Client: The target is a phage tail protein from the Terrabacteria group.

Target sequence: MQHAVITELETSLAFDAEIDNPPSVKENFTTVFIDGNEVKRPDAVQHNGLINIVPQNPSSKIKSFIQNWASSRKKIRIMLDNGSTMYLLEGCYIRKMATENFSITIYYNSFKEA

Starting minibinder sequence: MNLRRALARLADRPEAEEATFRLYRLYSRYHRANGSPTGLDDEESARVLDYMRTAATDPEDAEAVAVLVDLIEAQ

Here is the predicted structure of the unmutated complex.
């Protein structure tokens, strides 16, 4: 896992976390049938994905934010800064949360980087 | 309060993408040096702006900070 600073754009709440992987572009293939034969062709690249986030020493405010985000199922935008690259993740929602340490698995619909 | 709204509004503008990334990178650096921001009340907003102006040594960062300040003052 690597260290990152996570910032929620609407509230500017920020926290330290460990993440398993930064966002990445994934190449997909579509299976099509031509005259009964299976053919795999490159498809549009995938910008969506999942990230596991383990908050580090989260304050009560960050715990409440994560809890409220999880219960609301709200889609949000976050900035993720791993020290090398800044990522903007869009359409983010929580897929699951561990209540004991507020670790979350999030889905992001797309990302940009700089 | 005004800083938070200005940052969020800037982030909604596709044409301001580079400035948005630069400003949130400065914000992330502030966090690393000073601990978790508490949602940018007036006192913390003043400290963050002061940090950003000082840390923005690169002309493109300085331009991004100037745009942010203009947005804050336009309220």
């Amino acid at each position: 896992m690597q260290h990152a600073v996570i910032t929620e754009l609407e509230t500017s709440l920020a926290f330290d976390a460990e993440i398993d992987n930064p966002p990445s572009v994934k190449e997909n293939f579509t299976t099509v049938f031509i005259d009964g034969n299976e053919v795999k062709r490159p498809d549009a690249v995938q910008h969506n994905g999942l990230i596991n986030i383990v908050p580090q020493n989260p304050s009560s405010k960050i715990k409440s934010f994560i809890q409220n985000w999880a219960s609301s199922r709200k889609k949000i935008r976050i900035m993720l800064d791993n020290g090398s690259t800044m990522y903007l993740l869009e359409g983010c929602y929580i897929r699951k949360m561990a209540t004991e340490n507020f670790s979350i698995t999030i889905y992001y619909n797309s990302f940009k980087e700089a | 309060m005004n800083l938070r709204r200005a940052l969020a509004r800037l982030a909604d503008r596709p044409e301001a993408e580079e400035a948005t990334f630069r400003l949130y990178r400065l914000y992330s650096r502030y966090h690393r040096a000073n601990g978790s921001p508490t949602g940018l009340d007036d006192e913390e907003s003043a400290r963050v702006l002061d940090y950003m102006r000082t840390a923005a040594t690169d002309p493109e960062d300085a331009e991004a900070v100037a745009v942010l300040v203009d947005l804050i003052e336009a309220q």

Consultant: Nothing here comes from an assay; all structures and effects on binding are a model's predictions.

Client: Is the A11G/F21W variant a poorer binder than the starting design, our baseline?

Consultant: Yes, it is predicted to be far poorer. In the binder's first helix, Gly11 loses the backbone hydrogen bond Ala11 makes to target Arg77, and neighbouring Asp12 loses its salt bridge there. In the second helix, Trp21 keeps Phe21's contacts with target Met79, Met86 and Leu88 but leaves Tyr87 and Glu113. Flexible glycine or bulky tryptophan could be responsible. Neither is kept.

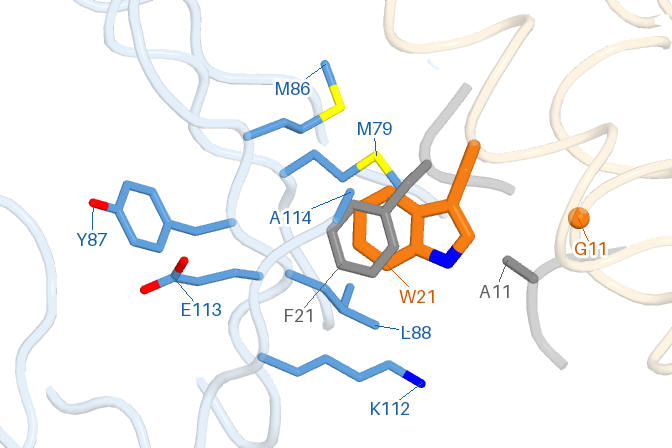
F21W and A11G are shown with target Met79, Met86 and Leu88, with old side chains gray, new ones orange and target residues blue. The close-ups each come from a single predicted structure, whose polar contacts are dashed; the text follows the consensus of the predictions, so the two can differ.

Client: Evaluate A8K: better binder, worse binder, or equivalent?

Consultant: A better binder, by prediction. Ala8, in the first helix, only grazes the target, whereas lysine reaches target Glu10 and forms a salt bridge. That added reach and opposite charge apparently outweigh having the target's positive Arg77 nearby. A8K joins the baseline.

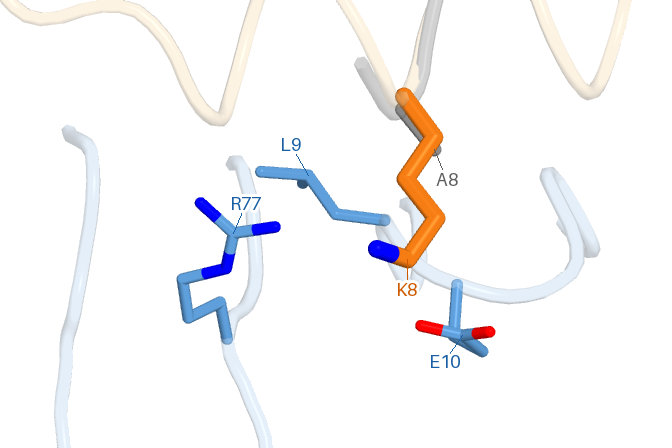
A8K is shown with target Leu9, Glu10 and Arg77.

Client: With L7V/F21H/S28R, does the binder become less sticky toward the target?

Consultant: Yes, far less sticky in the model, which cannot place it reliably, so the new contacts are unknown. In the baseline, binder Leu7 only brushes the target, Phe21 sits on a largely hydrophobic patch, and Ser28 hydrogen-bonds to target Asp81. Polar histidine may suit that patch poorly, but the edits cannot be separated. The baseline stands.

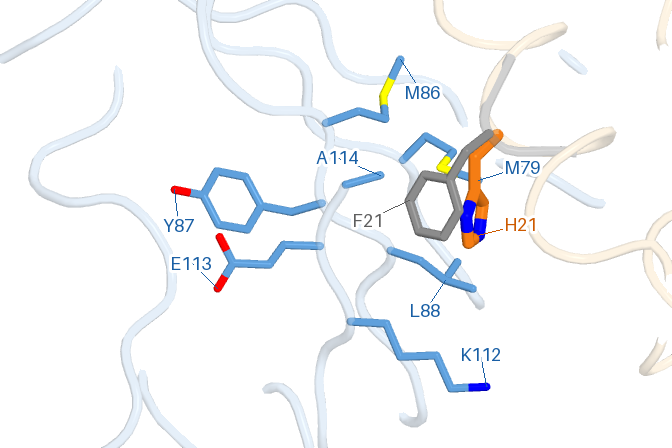
F21H is shown near target Met79, Met86 and Leu88, with the variant laid onto the earlier design's pose.

Client: Does R32P/L40F disrupt the binder's association with the target?

Consultant: Yes, the predicted disruption is severe. Binder Arg32 lies against target Val5 and holds Asp81 through a salt bridge and a hydrogen bond to its backbone. Proline gives up those bonds and may also distort the second helix. In the binder's loop, Phe40 touches target Ser12 as leucine does, making proline the likelier cause. Both are dropped.

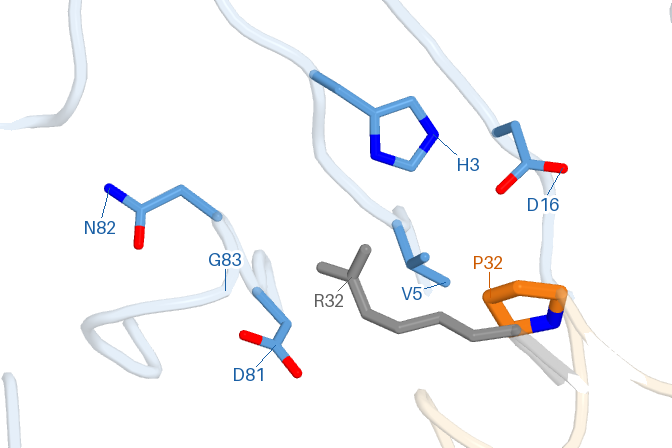
R32P is shown with target Val5, Asp16 and Asp81.

Client: Does binding survive K8R intact?

Consultant: Yes, predicted binding is about the same. Arginine still lies against target Glu10, without lysine's salt bridge but also without its close approach to Arg77. Either long, positive side chain seems acceptable here. Lys8 stays.

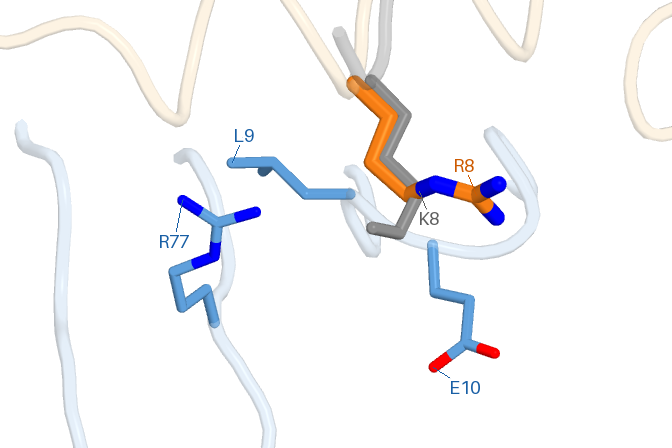
K8R is shown with target Leu9, Glu10 and Arg77.

Client: Is S28K/P37I a poorer binder than the baseline?

Consultant: Yes, much poorer in the prediction. In the second helix, Lys28 replaces serine's hydrogen bond to target Asp81 with a salt bridge, while binder Arg32 loses its hold on Asp81 and Val5. The two positive side chains may be competing for one carboxylate. In the loop, Ile37 adds a backbone hydrogen bond to target Ala14, though its own effect is unknown. Neither edit is kept.

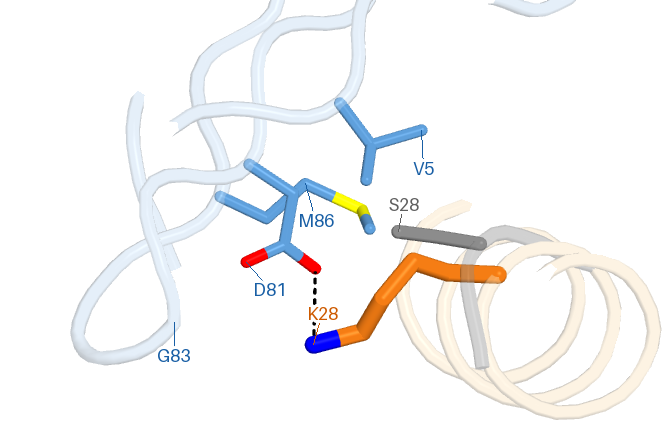
S28K is shown with target Val5, Asp81 and Met86.

Client: How does D12N/Y24R/R32Q rate: better, worse, or equivalent?

Consultant: Far worse as a predicted binder, with no dependable bound structure. The edits remove the charges that pair binder Asp12 with target Arg77 and binder Arg32 with target Asp81. They also put a charge where binder Tyr24's ring rests on target Thr7, Leu9 and Met79. Any of these could be costly, and the baseline is unchanged.

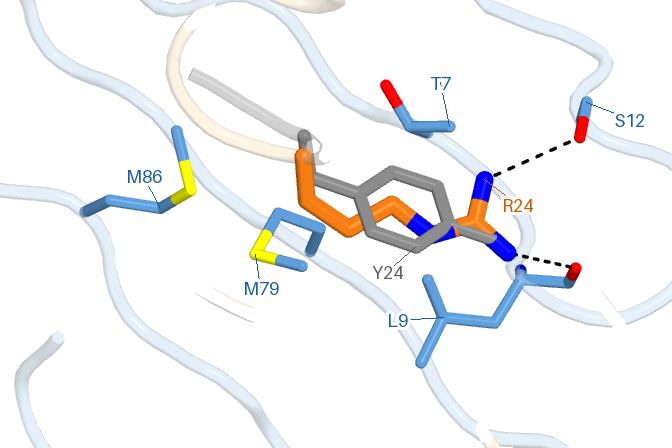
Y24R is shown with target Thr7, Leu9 and Met79.

Client: Does T38D make the binder less sticky?

Consultant: No, it is expected to be about equally sticky. In the binder's loop, aspartate keeps threonine's backbone hydrogen bond to target Lys61, settles against that residue and adds a hydrogen bond to Ser59. Binder Pro37 meanwhile leaves target Ala14, perhaps cancelling the gain. The baseline keeps Thr38.

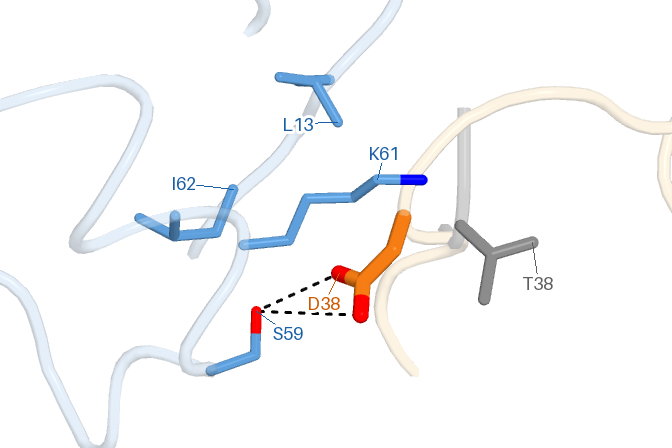
T38D is shown with target Ser59 and Lys61.

Client: Does R4A/S28T/T38D disrupt the association?

Consultant: No, the model has it promoting association. Thr28 loses serine's hydrogen bond but stays against target Asp81 and adds Val5, which suits its extra methyl group. Ala4, in the first helix, largely gives up arginine's contact with target Thr11, and Asp38 again engages target Ser59 and Lys61. Binder Lys8 loses its salt bridge, so that bond seems dispensable. Since T38D alone is neutral, the gain probably involves the other edits. All three enter the baseline.

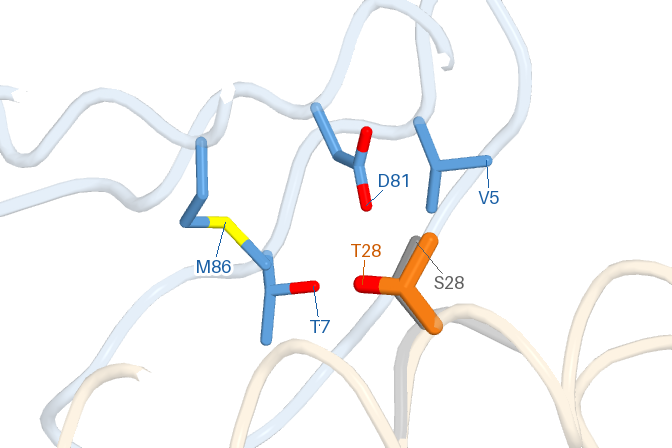
S28T is shown with target Val5, Thr7 and Asp81.

Client: Does binding come through D12T/R25Y intact?

Consultant: No, it is predicted to weaken greatly. Neutral Thr12 cannot replace aspartate's salt bridge to target Arg77, and binder Tyr24 slips off target Leu9. Position 25, in the second helix, only skims the target as either arginine or tyrosine. That points toward the lost charge pair, without isolating it. Both edits are discarded.

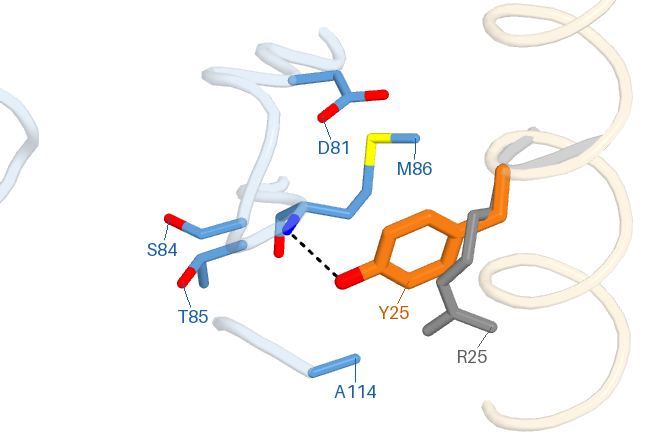
R25Y is shown with target Asp81, Met86 and Ala114.

Client: Is A4H/K8R/T28K a poorer binder than the baseline?

Consultant: Yes, by a wide predicted margin. His4 hardly meets the target, while Arg8 and Lys28 form salt bridges to target Glu10 and Asp81, respectively. However, binder His31 loses target Phe15 and Asp16, and binder Arg32 leaves Val5. K8R is harmless alone on an earlier baseline, so I suspect Lys28, which again coincides with disturbed neighbours. None is carried forward.

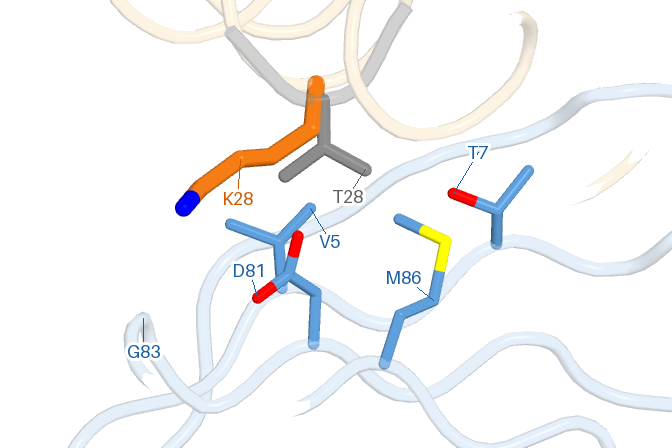
T28K is shown with target Val5, Thr7 and Asp81.

Client: Evaluate D12N/R25Q/D38P: better, worse, or equivalent?

Consultant: A worse binder, the model says. Asn12 reduces the salt bridge with target Arg77 to a hydrogen bond. Pro38, lacking both a backbone NH and a carboxylate, loses the hydrogen bonds to target Lys61 and Ser59. Gln25 gains contact with target Met86, apparently too little to compensate. The baseline stands.

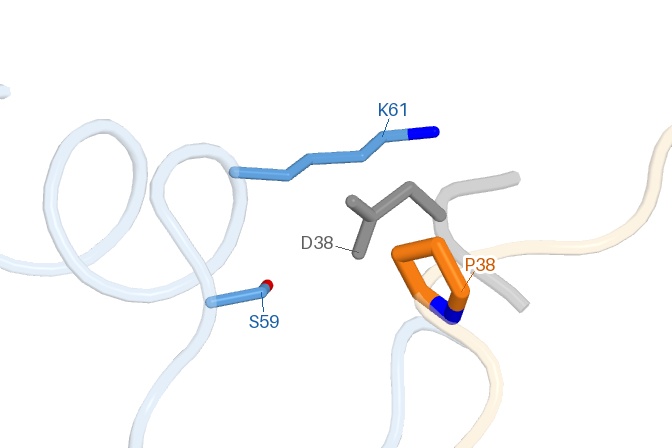
D38P is shown with target Ser59 and Lys61.

Client: With R25S, does the binder become less sticky?

Consultant: No, its computed stickiness is about equal. Binder Arg25 only brushes target Asp81, Met86 and Ala114 in this baseline, so shrinking it to serine probably sacrifices little. With no gain either, Arg25 remains.

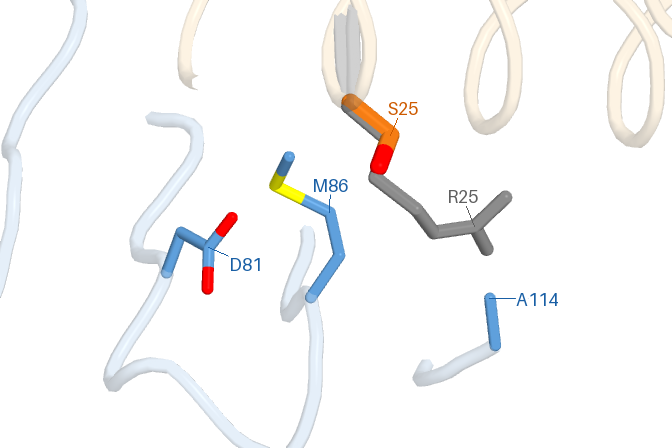
R25S is shown with target Asp81, Met86 and Ala114.

Client: Does F21W on its own disrupt the association?

Consultant: Yes, and badly, according to the prediction. Tryptophan keeps all of Phe21's target partners and adds Tyr87, although binder His31 loses contact with target Asp16. These contacts hardly explain so large a drop. Perhaps the bigger ring fits the patch only by shifting the helix. Phe21 stays.

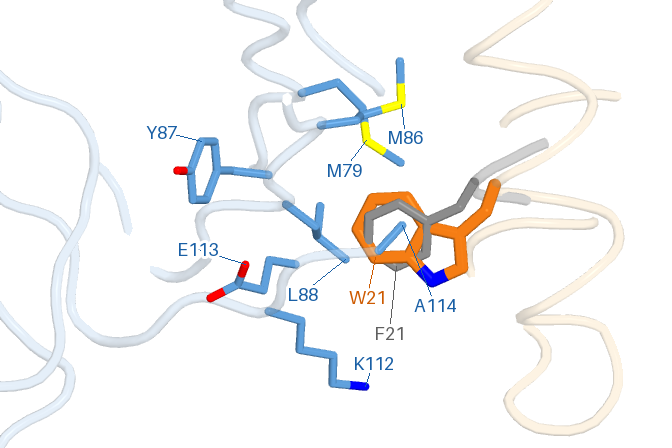
F21W is shown with target Met79, Met86, Tyr87 and Leu88.

Client: Does binding survive K8V/E17T/L40N?

Consultant: No, the modelled binding is much weaker. Val8 touches target Leu9 and Glu10 but has no charge to complement the latter. Thr17, in the second helix, loses glutamate's salt bridge to target Lys112. Asn40 gains a hydrogen bond to the backbone of target Thr11, yet binder Ala11 and Asp38 lose their backbone bonds to target Arg77 and Lys61. With losses so scattered, no single edit can be blamed, and none is kept.

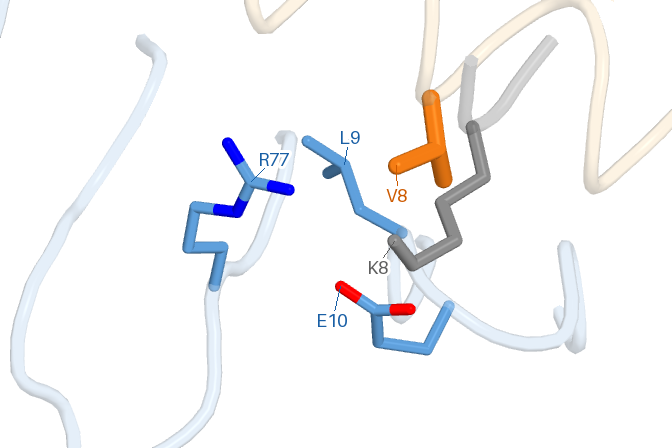
K8V is shown with target Leu9, Glu10 and Arg77.

Client: Is E17I/T28H a poorer binder than the baseline?

Consultant: No, it is predicted to be a better one. His28 keeps threonine's contacts with target Val5 and Asp81, reaches Met79 and Met86, and hydrogen-bonds to Thr7 and Asp81. A ring with polar nitrogens plausibly suits this mix of greasy and polar groups. Ile17 trades the salt bridge with target Lys112 for packing against it, and binder Tyr24 gains a hydrogen bond to target Ser12. The credit cannot be divided, and both edits join the baseline.

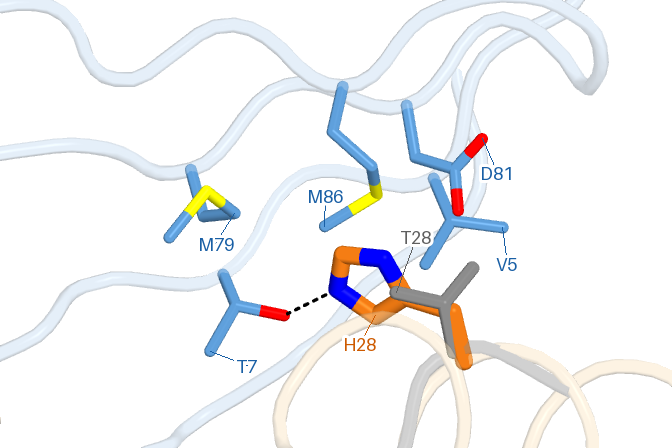
T28H is shown with target Val5, Thr7, Met79, Asp81 and Met86.

Client: And F21Y: better binder, worse binder, or equivalent?

Consultant: Worse, by prediction. Tyrosine keeps target Met79, Met86 and Ala114 but loses Leu88, Lys112 and Glu113. Its hydroxyl finds no hydrogen bond on the target and may push the ring out of place. Phe21 is retained.

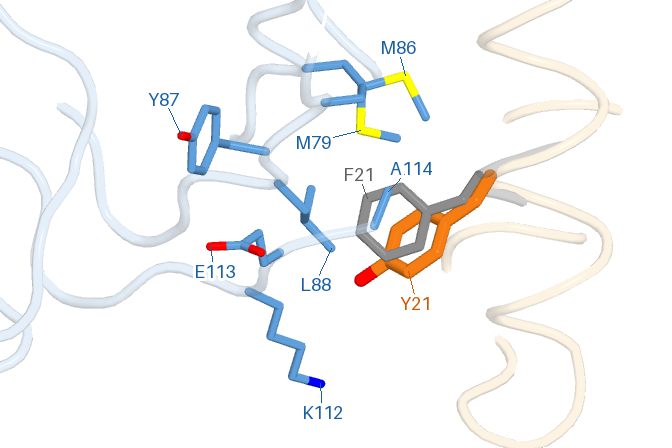
F21Y is shown with target Met79, Met86, Leu88 and Ala114.

Client: Which design is best overall?

Consultant: The one carrying R4A/A8K/E17I/S28H/T38D. It is predicted to bind far better than the starting design, with a confidently modelled interface.

Its sequence is: MNLARALKRLADRPEAIEATFRLYRLYHRYHRANGSPDGLDDEESARVLDYMRTAATDPEDAEAVAVLVDLIEAQ

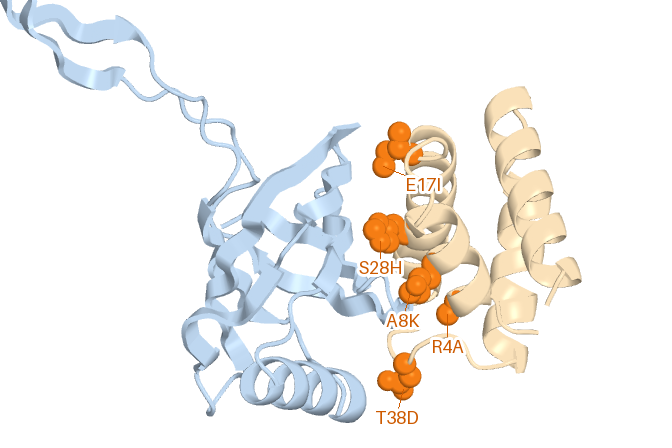
The whole final complex is shown with the target pale blue, the binder pale orange and side chains that differ from the start as orange spheres.

Client: What does this target want from a binder?

Consultant: The predictions favor a second helix that lays rings across the target's strands. The clearest preference is phenylalanine at binder position 21, against target Met79, Met86 and Leu88, where tryptophan and tyrosine each do worse. Binder Tyr24, Tyr27 and His31 extend that surface with packing and hydrogen bonds, though none is tested alone. Position 28 appears to favor histidine, which both packs and bonds around target Thr7, Met79 and Asp81.

Around this core, the predictions favor a long, positive side chain at binder position 8 beside target Glu10, Asp12 paired with target Arg77, and Arg32 paired with target Asp81. The loop holds target Lys61 through the backbone of position 38, with threonine or aspartate. Binder positions 4 and 17 can do without their charges, and position 25 tolerates serine.

They count against lysine or arginine at 28, proline at 32 or 38, and removing the charge at 12, although that evidence comes from combined edits. Above all, they disfavor enlarging Phe21, even when the bigger ring touches more of the target.